The starting design was a 91-residue minibinder that lay with its third helix against the bacterial ribonuclease VapC.

Target sequence: MRAYVVDTDVLVAAFRSDSGASRQVLEAARARRFNLLLSVPLMLEYESVLTRPEHLAASGASREDVSAVLDELASVAKRVQLLIRTRPLLSDANDEMVLETAINGRADAIVTFNDRDFRPVATRFRCSVLRPVEVIRRLAEEAE

Starting binder sequence: MKKEELIKELEKGIKKLEKADEKSNINLSKQFKKPVEFNFKDDPELKKKAKELKNIVLDIMGLIDEVEREPTEEKKEKLIKKIKKLIKKLQ

Here is the predicted structure of the unmutated complex.
């Protein structure tokens, strides 16, 4: 079963819309259709971003809703220890947390909308970069 | 959900997209709540089209992400076109 790290931008989209591919990625993780990789720093980043006032307003979620979803993700996820620290390879500190989690967790892919920034770096570590719809296509093909 | 109800919801989604401008917040959650579950048991023609219909629905879910993140006219047009294609295949 494939191991994925999910970028924060995908969770933002998943909370905003219950009908898009990002929501389906979130549901697939909750259903253990892939091995979700999480580190403590990435989990804290998820909480920080998803509870910003503009994101709560866009999703209609409460802070308690965010906490409940993140607790569920933590319960199904494979925990990754950040034992190998990379030098900053990306311009965004949030992107660096995603990359470090992927490297230390031996992720098969990073799931993100920011594929142009991740792809040149992730391929050096044998890690693919997928948009949410590409994850859902792979899962649909595997269920065949 | 029945095929006819699904078509009506998709048509409502198209109208909402056509009326929206770049300043509008677009939310299709009520029109396209959970992934469309087709009941193919009673419609052998839809069962024959299942793979094609699934692929169109996947494209739509990806385009919904894009439109809701950044609703440009180009992205809205792509989504509308795909929804119309789905409606045509359901009929």
């Amino acid at each position: 079963m494939r191991a994925y790290v999910v970028d924060t931008d995908v969770l933002v989209a998943a909370f905003r819309s219950d009908s898009g591919a990002s929501r389906q990625v979130l549901e697939a993780a909750r259903a253990r259709r892939f091995n979700l990789l999480l580190s403590v720093p990435l989990m804290l980043e998820y909480e920080s971003v998803l509870t910003r006032p503009e994101h709560l307003a866009a999703s209609g979620a409460s802070r308690e809703d965010v906490s409940a979803v993140l607790d569920e993700l933590a319960s199904v996820a494979k925990r990754v220890q950040l034992l190998i620290r990379t030098r900053p390879l990306l311009s965004d500190a949030n992107d660096e947390m995603v990359l470090e989690t992927a490297i230390n967790g031996r992720a098969d892919a990073i799931v993100t909308f920011n594929d142009r920034d991740f792809r040149p770096v992730a391929t050096r570590f044998r890690c693919s970069v997928l948009r949410p719809v590409e994850v859902i296509r792979r899962l649909a093909e595997e269920a065949e | 959900m029945k095929k006819e109800e699904l078509i009506k919801e998709l048509e409502k989604g198209i109208k909402k997209l056509e009326k929206a401008d770049e300043k509008s917040n677009i939310n299709l959650s009520k029109q396209f709540k959970k992934p469309v579950e087709f009941n193919f048991k009673d419609d052998p023609e839809l069962k024959k089209k299942a793979k094609e219909l699934k692929n169109i629905v996947l494209d739509i879910m990806g385009l919904i992400d894009e439109v809701e993140r950044e609703p440009t006219e180009e992205k809205k047009e792509k989504l509308i076109k795909k929804i119309k294609k789905l409606i045509k295949k359901l009929q």

Every structure and every verdict on binding here was computed rather than measured.

The binder's Met61, Ile64 and Asp65 gathered around target residues Ser19 to Ser22, where a loop runs into a helix. On one side, binder Glu68 reached target Arg16 and Ser17, and binder Arg69 rested on target Ala13 and Phe113. On the other, binder Lys54, Leu58 and Asp59 faced the target's Ile136, Arg137 and Glu144. From the binder's second helix, Ser29 hydrogen-bonded to target Asp18. Each candidate was made by mutating the current lead, initially this design.

Against the target, the Arg69→Lys candidate was predicted to perform far worse than the current lead. Arginine had lain against target Ala13 and Phe113, whereas lysine left the binder without a reliable placement. Both are positively charged, so arginine's longer reach or flat guanidinium group probably mattered.

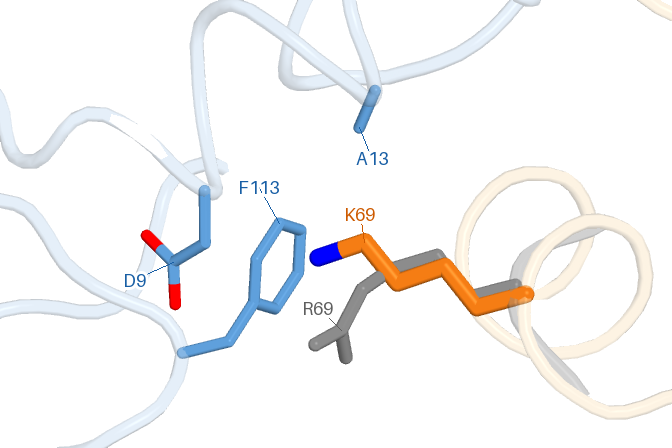
Arg69→Lys is overlaid on the earlier pose, with the old side chain gray, the new one orange, and target Asp9, Ala13 and Phe113 blue. Here and below, any dashes link polar atoms that lie close in one sampled model; some don't hold up in repeat predictions, and the text doesn't count them.

Binding was evaluated for Leu28→Trp/Met61→Phe, which severely hurt predicted affinity. Leu28, in a binder loop, had only grazed target Ser19, but Met61 had fitted against target Gly20, Ala21 and Gln24, sharing a main-chain hydrogen bond with Ala21. No dependable complex emerged. Either aromatic ring may have been too bulky so close to the target's backbone.

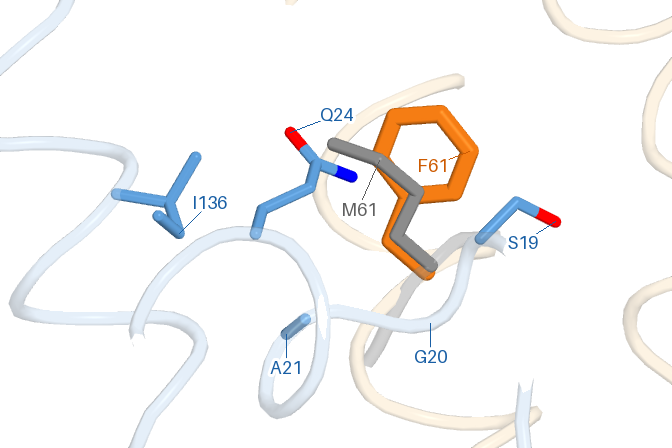
Met61→Phe is shown with target Gly20, Ala21 and Gln24.

The Met61→Ala/Asp65→Glu candidate, modelled with the target, was seemingly a far weaker binder. Asp65 had hydrogen-bonded to the backbone of target Ala21 and Ser22 and to the Ser22 side chain. Glutamate might overshoot those partners, while alanine removes most of methionine's packing surface. The new pose was uncertain, and the two effects could not be separated.

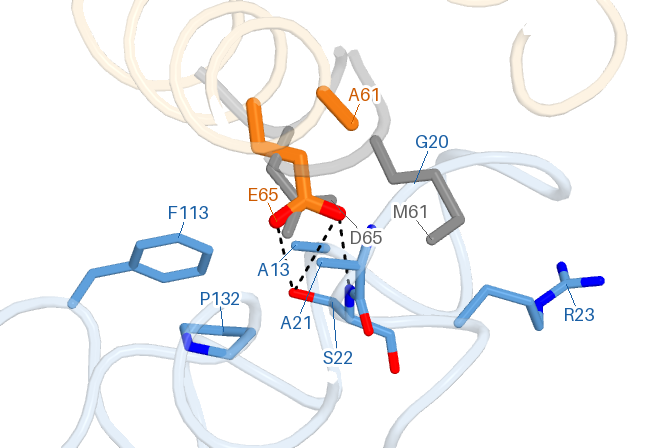
Met61→Ala/Asp65→Glu appears beside target Gly20, Ala21, Ser22 and Phe113.

Had Lys54→Leu/Asp65→Ser been adopted, predicted binding would have fallen far below that of the current lead. Leucine cannot make Lys54's salt bridge to target Glu144, and serine lacks the charge and reach that Asp65 brought to target Ala21 and Ser22. Either loss might explain why no convincing pose remained.

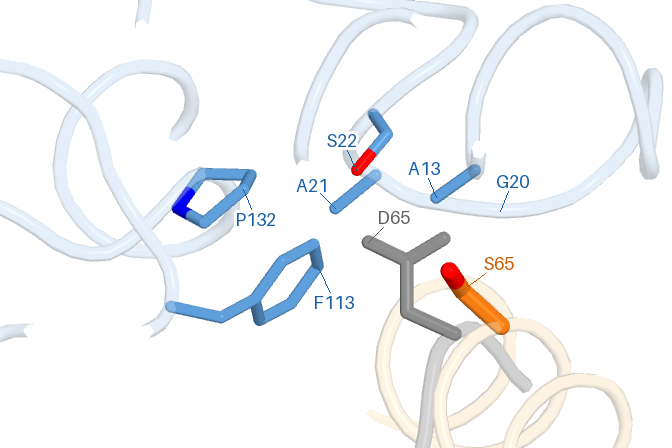
Asp65→Ser is superimposed on the earlier pose near target Ala21, Ser22 and Phe113.

Versus the current lead, Lys33→Glu/Met61→Leu was predicted to bind far worse. Lys33, in the binder's second helix, had brushed target Asp18 and Ser19, so reversing its charge may have introduced repulsion. Branched leucine might also fit poorly where flexible methionine had lain. The complex was too uncertain to distinguish these explanations.

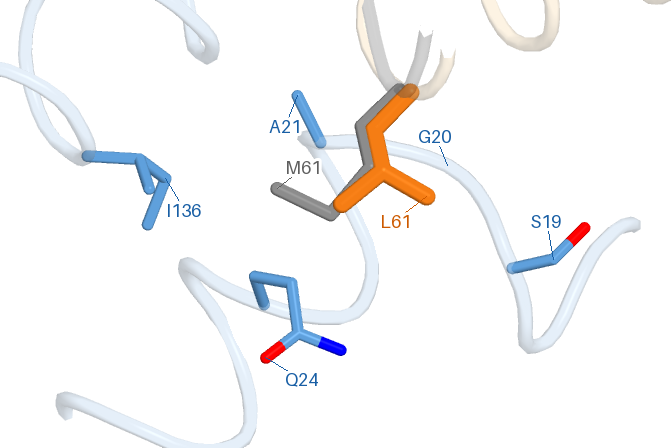
Met61→Leu is laid over the earlier pose beside target Gly20, Ala21 and Gln24.

Against the target, Asp59→Tyr/Ile64→Lys performed far worse in the prediction than the current lead. The mutations removed the charge that paired with target Arg137 and put a charged side chain where isoleucine had covered target Ser19 and Gly20. Both were plausible costs, although the new contacts could not be established.

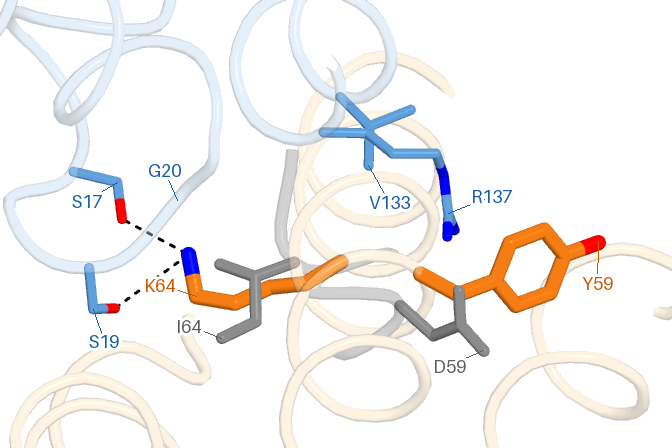
Asp59→Tyr/Ile64→Lys is shown with target Ser19, Gly20, Val133 and Arg137.

When binding was computed for Phe32→Tyr/Leu58→Asp, the pair hurt it badly. Binder Phe32 had merely skimmed target Ser19, while Leu58 had nestled against target Ile136 and Arg137. The candidate found no clear position, perhaps because burying aspartate against a nonpolar surface is costly, though the tyrosine could have contributed.

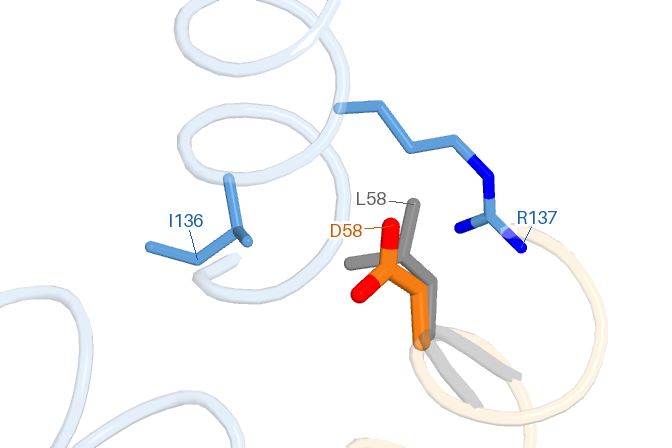
Leu58→Asp is overlaid on the earlier pose beside target Ile136 and Arg137.

Modelled in the complex, Lys33→Ala seemed to bind about as well as the current lead. Lysine's faint contacts with target Asp18 and Ser19 gave way to a backbone hydrogen bond to Ser19, suggesting that the long side chain added little here. The starting design remained the lead.

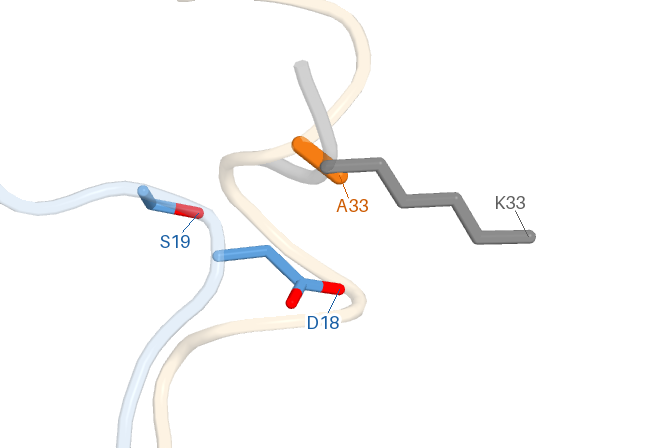
Lys33→Ala appears next to target Asp18 and Ser19.

Had Met61→His gone ahead, it would have given a weaker predicted binder than the current lead. Methionine's fit against target Gly20, Ala21 and Gln24 was replaced by no trustworthy arrangement. This single mutation suggested that a rigid, polar ring substitutes poorly for a pliable, nonpolar chain here.

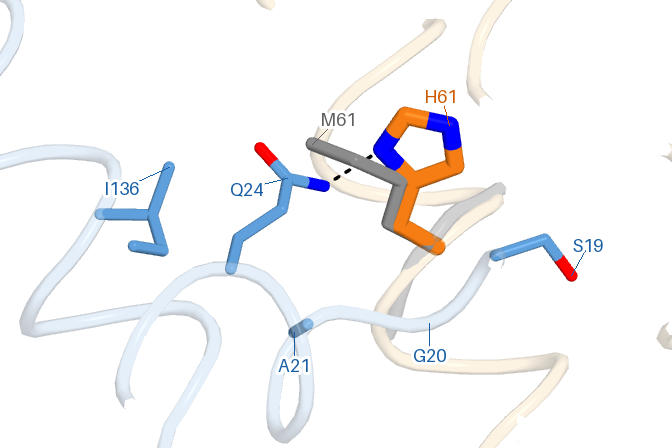
Met61→His is shown among target Gly20, Ala21, Gln24 and Ile136.

Compared with the current lead, Asp65→Thr/Glu68→Gln was expected to bind far worse. Glu68 had made a backbone hydrogen bond to target Arg16 and also bonded to target Ser17. Neutralizing it together with Asp65 probably weakened the polar network along the target's loop, and no well-defined pose survived.

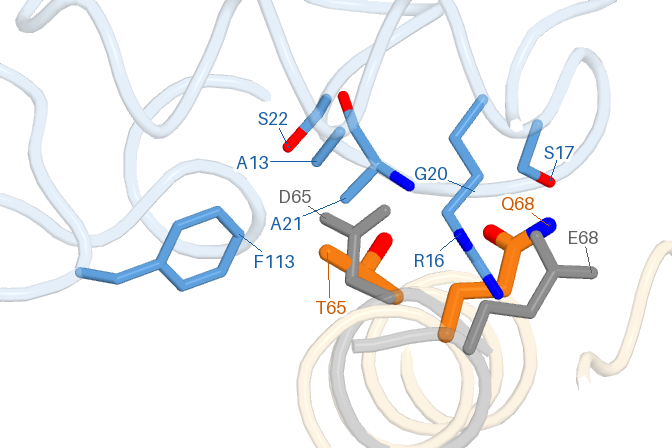
Asp65→Thr/Glu68→Gln is superimposed on the earlier pose with target Arg16, Ser17, Ala21 and Ser22.

Against the target, Gln31→Glu/Leu58→Phe was predicted to outperform the current lead. Phenylalanine kept leucine's contacts with target Ile136 and Arg137 and extended to Ala140, while binder Asn27 gained a hydrogen bond to the backbone of target Arg16. Binder position 31 made no lasting contact before or after. Broader nonpolar packing was a plausible cause, but neither mutation was tested alone. Both were carried forward.

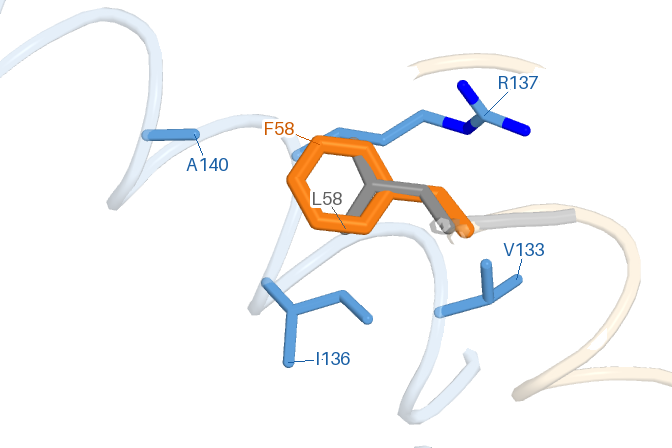
Leu58→Phe is shown with target Val133, Ile136, Arg137 and Ala140.

Binding was evaluated for Asp59→Glu/Asp65→Met, which sharply lowered predicted affinity relative to the new lead. Glutamate preserved the charge that had paired with target Arg137 but lengthened its reach, and methionine could not reproduce aspartate's hydrogen bonds to target Ala21 and Ser22. The binder's placement became unreliable.

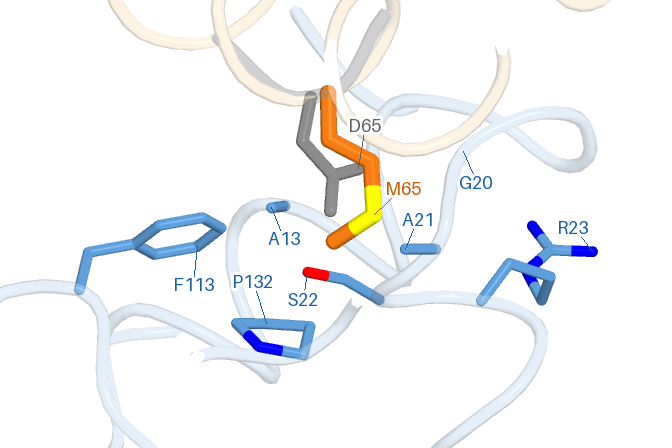
Asp65→Met is laid over the earlier pose near target Ala21, Ser22 and Phe113.

The modelled Asp65→Met/Glu68→Val candidate appeared a far weaker binder than the current lead. Two carboxylates that had bonded to target Ser17, Ala21 and Ser22 became nonpolar, and no credible pose resulted. Hydrophobic surface apparently could not replace those bonds.

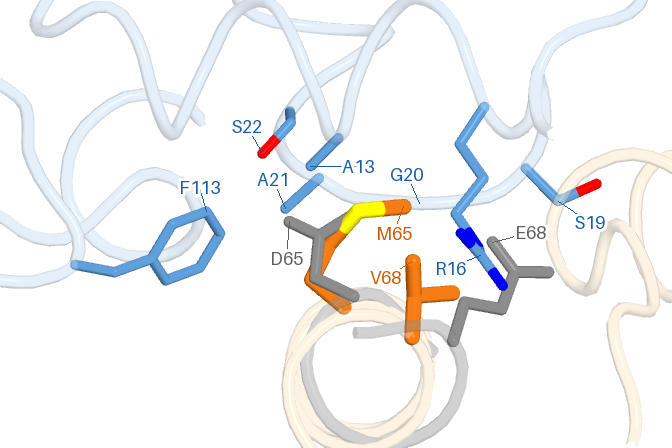
Asp65→Met/Glu68→Val is overlaid on the earlier pose with target Arg16, Ala21 and Ser22.

If Met61→Ile/Arg69→Lys had been accepted, predicted binding would have dropped far below the current lead's. The former contacts with target Gly20, Ala21, Gln24 and Phe113 could no longer be assigned. Because Arg69→Lys had already been damaging alone, this result said little about isoleucine.

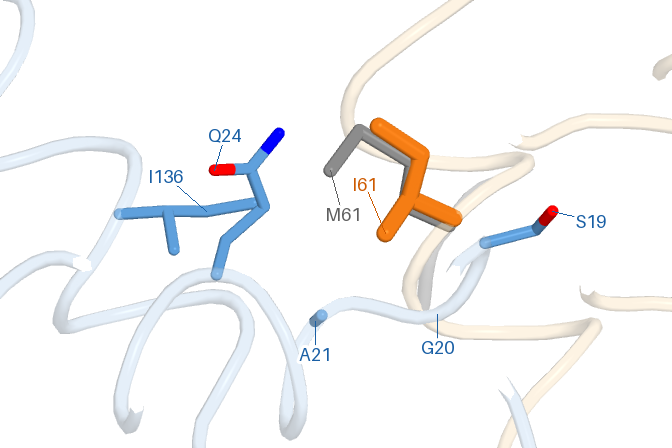
Met61→Ile is superimposed on the earlier pose beside target Gly20, Ala21 and Gln24.

Versus the current lead, Asp65→Val was computed to bind far worse. With only the aspartate and its hydrogen bonds removed, the pose became uncertain. Backbone amides at the start of a helix, as at target Ala21 and Ser22, often welcome a carboxylate. A need for both that charge and aspartate's length would fit every replacement tried here.

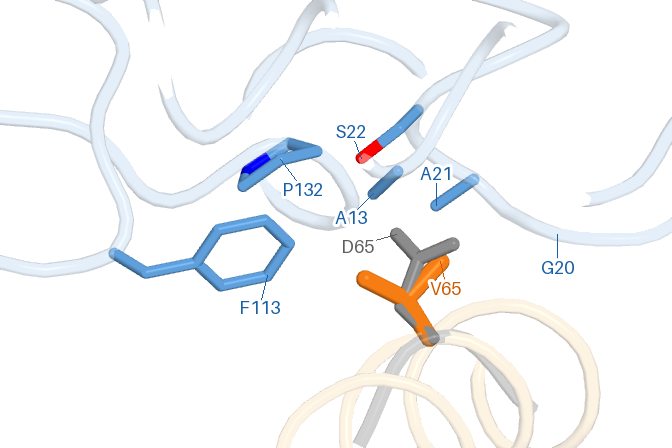
Asp65→Val is laid over the earlier pose with target Gly20, Ala21 and Ser22.

Against the target, Glu66→Asp was predicted to perform far better than the current lead. Glu66, on the binder's third helix, had formed a salt bridge with target Arg131, whereas the shorter aspartate only grazed Arg131 and Phe113. These contacts did not explain the gain. The candidate became the lead.

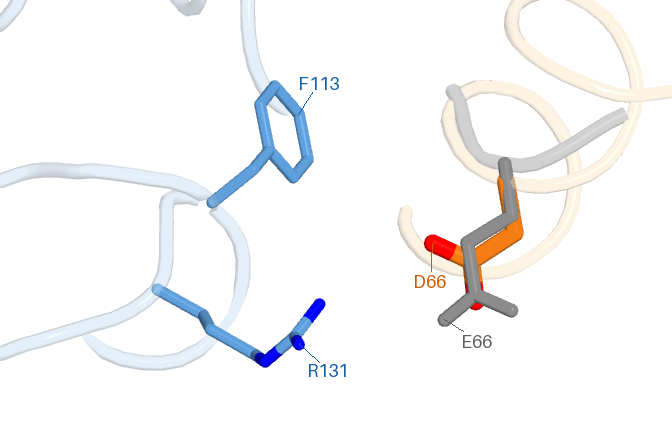
Glu66→Asp appears beside target Phe113 and Arg131.

Binding was computed for Asp66→Glu/Glu68→Asp, which hurt it. The restored Glu66 only brushed target Arg131. Asp68 kept the hydrogen bond to target Ser17 but lost that to Arg16, and binder Ser29 lost its bond to the backbone of target Asp18. Undoing the previous mutation might alone have caused the decline, so Asp68 could not be singled out.

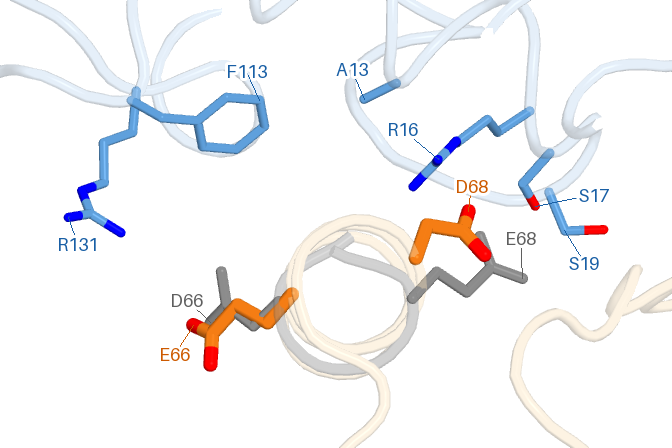
Asp66→Glu/Glu68→Asp is shown with target Arg16, Ser17, Phe113 and Arg131.

Modelled with the target, Pro71→Val/Leu79→Met was seemingly a stronger binder than the current lead. Neither position, one in a loop and the other in the fourth helix, touched the target consistently before or after. Elsewhere, binder Lys33 gained contact with target Asp18, and binder Arg69 lost contact with target Ala13. The benefit was presumably indirect, and both mutations were kept.

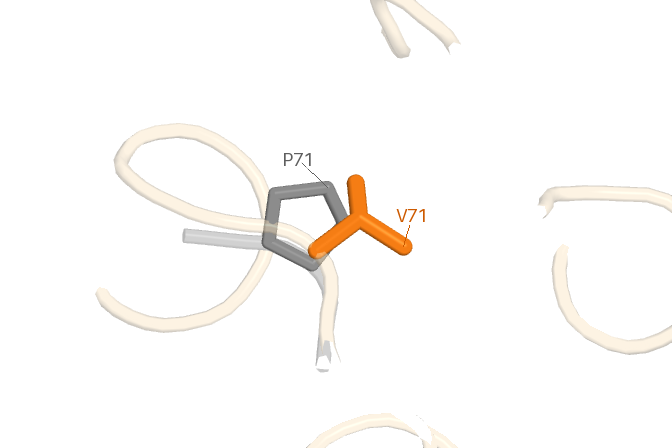
Pro71→Val is shown with no target residue near enough to draw.

Had Arg69→Tyr gone ahead, the current lead would still have been the better predicted binder. Arginine had rested on target Phe113, while tyrosine made only glancing contact with target Arg16. As with lysine, the substitute apparently could not reproduce arginine's fit, and it was not retained.

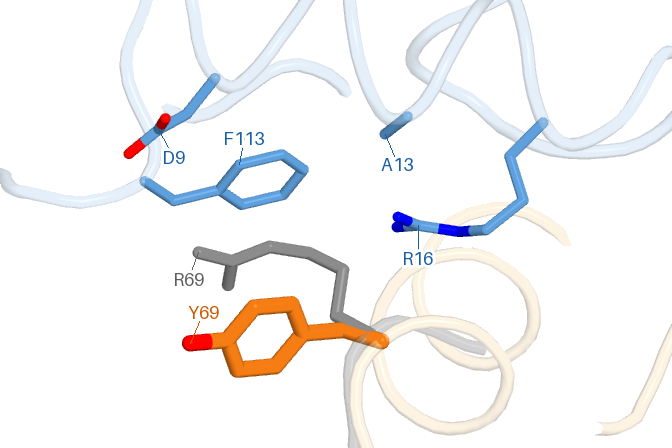
Arg69→Tyr appears with target Asp9, Ala13, Arg16 and Phe113.

The best design overall carried Gln31→Glu/Leu58→Phe/Glu66→Asp/Pro71→Val/Leu79→Met. Its interface was modelled with confidence, and it was predicted to bind far better than the starting design.

Final binder sequence: MKKEELIKELEKGIKKLEKADEKSNINLSKEFKKPVEFNFKDDPELKKKAKELKNIVFDIMGLIDDVEREVTEEKKEKMIKKIKKLIKKLQ

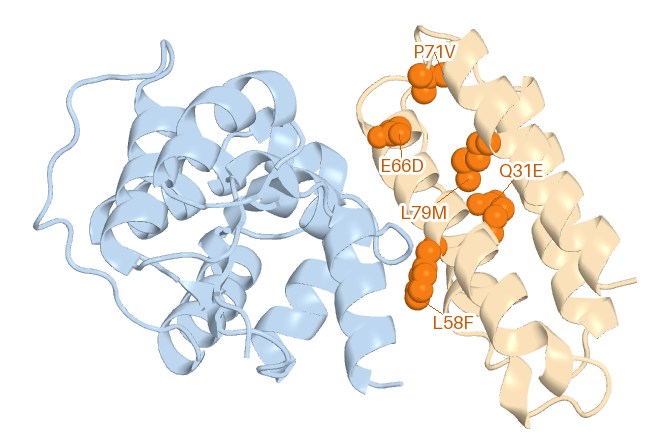
The final complex shows the target in pale blue and the binder in pale orange, with mutated side chains as orange spheres.

For this target, the predictions favor a binder helix that presents Asp65 to target Ala21 and Ser22, flexible Met61 to target Gly20, Ala21 and Gln24, and Arg69 to target Phe113. Single mutations support each of these choices. Paired mutations give less certain support to nonpolar Ile64 over target Ser19 and Gly20, Glu68 beside target Arg16 and Ser17, Asp59 opposite target Arg137, and a large hydrophobic residue such as Phe58 against target Ile136 and Ala140.

At the interface's edge, the predictions strongly prefer aspartate to glutamate at binder position 66 and tolerate alanine at 33, while farther away they favor Val71 and Met79 as a pair. They argue against replacing the binder's Asp65, Met61 or Arg69, and more tentatively against placing charges at positions 58 and 64. Even a substitution that preserves charge should not be assumed harmless at this interface.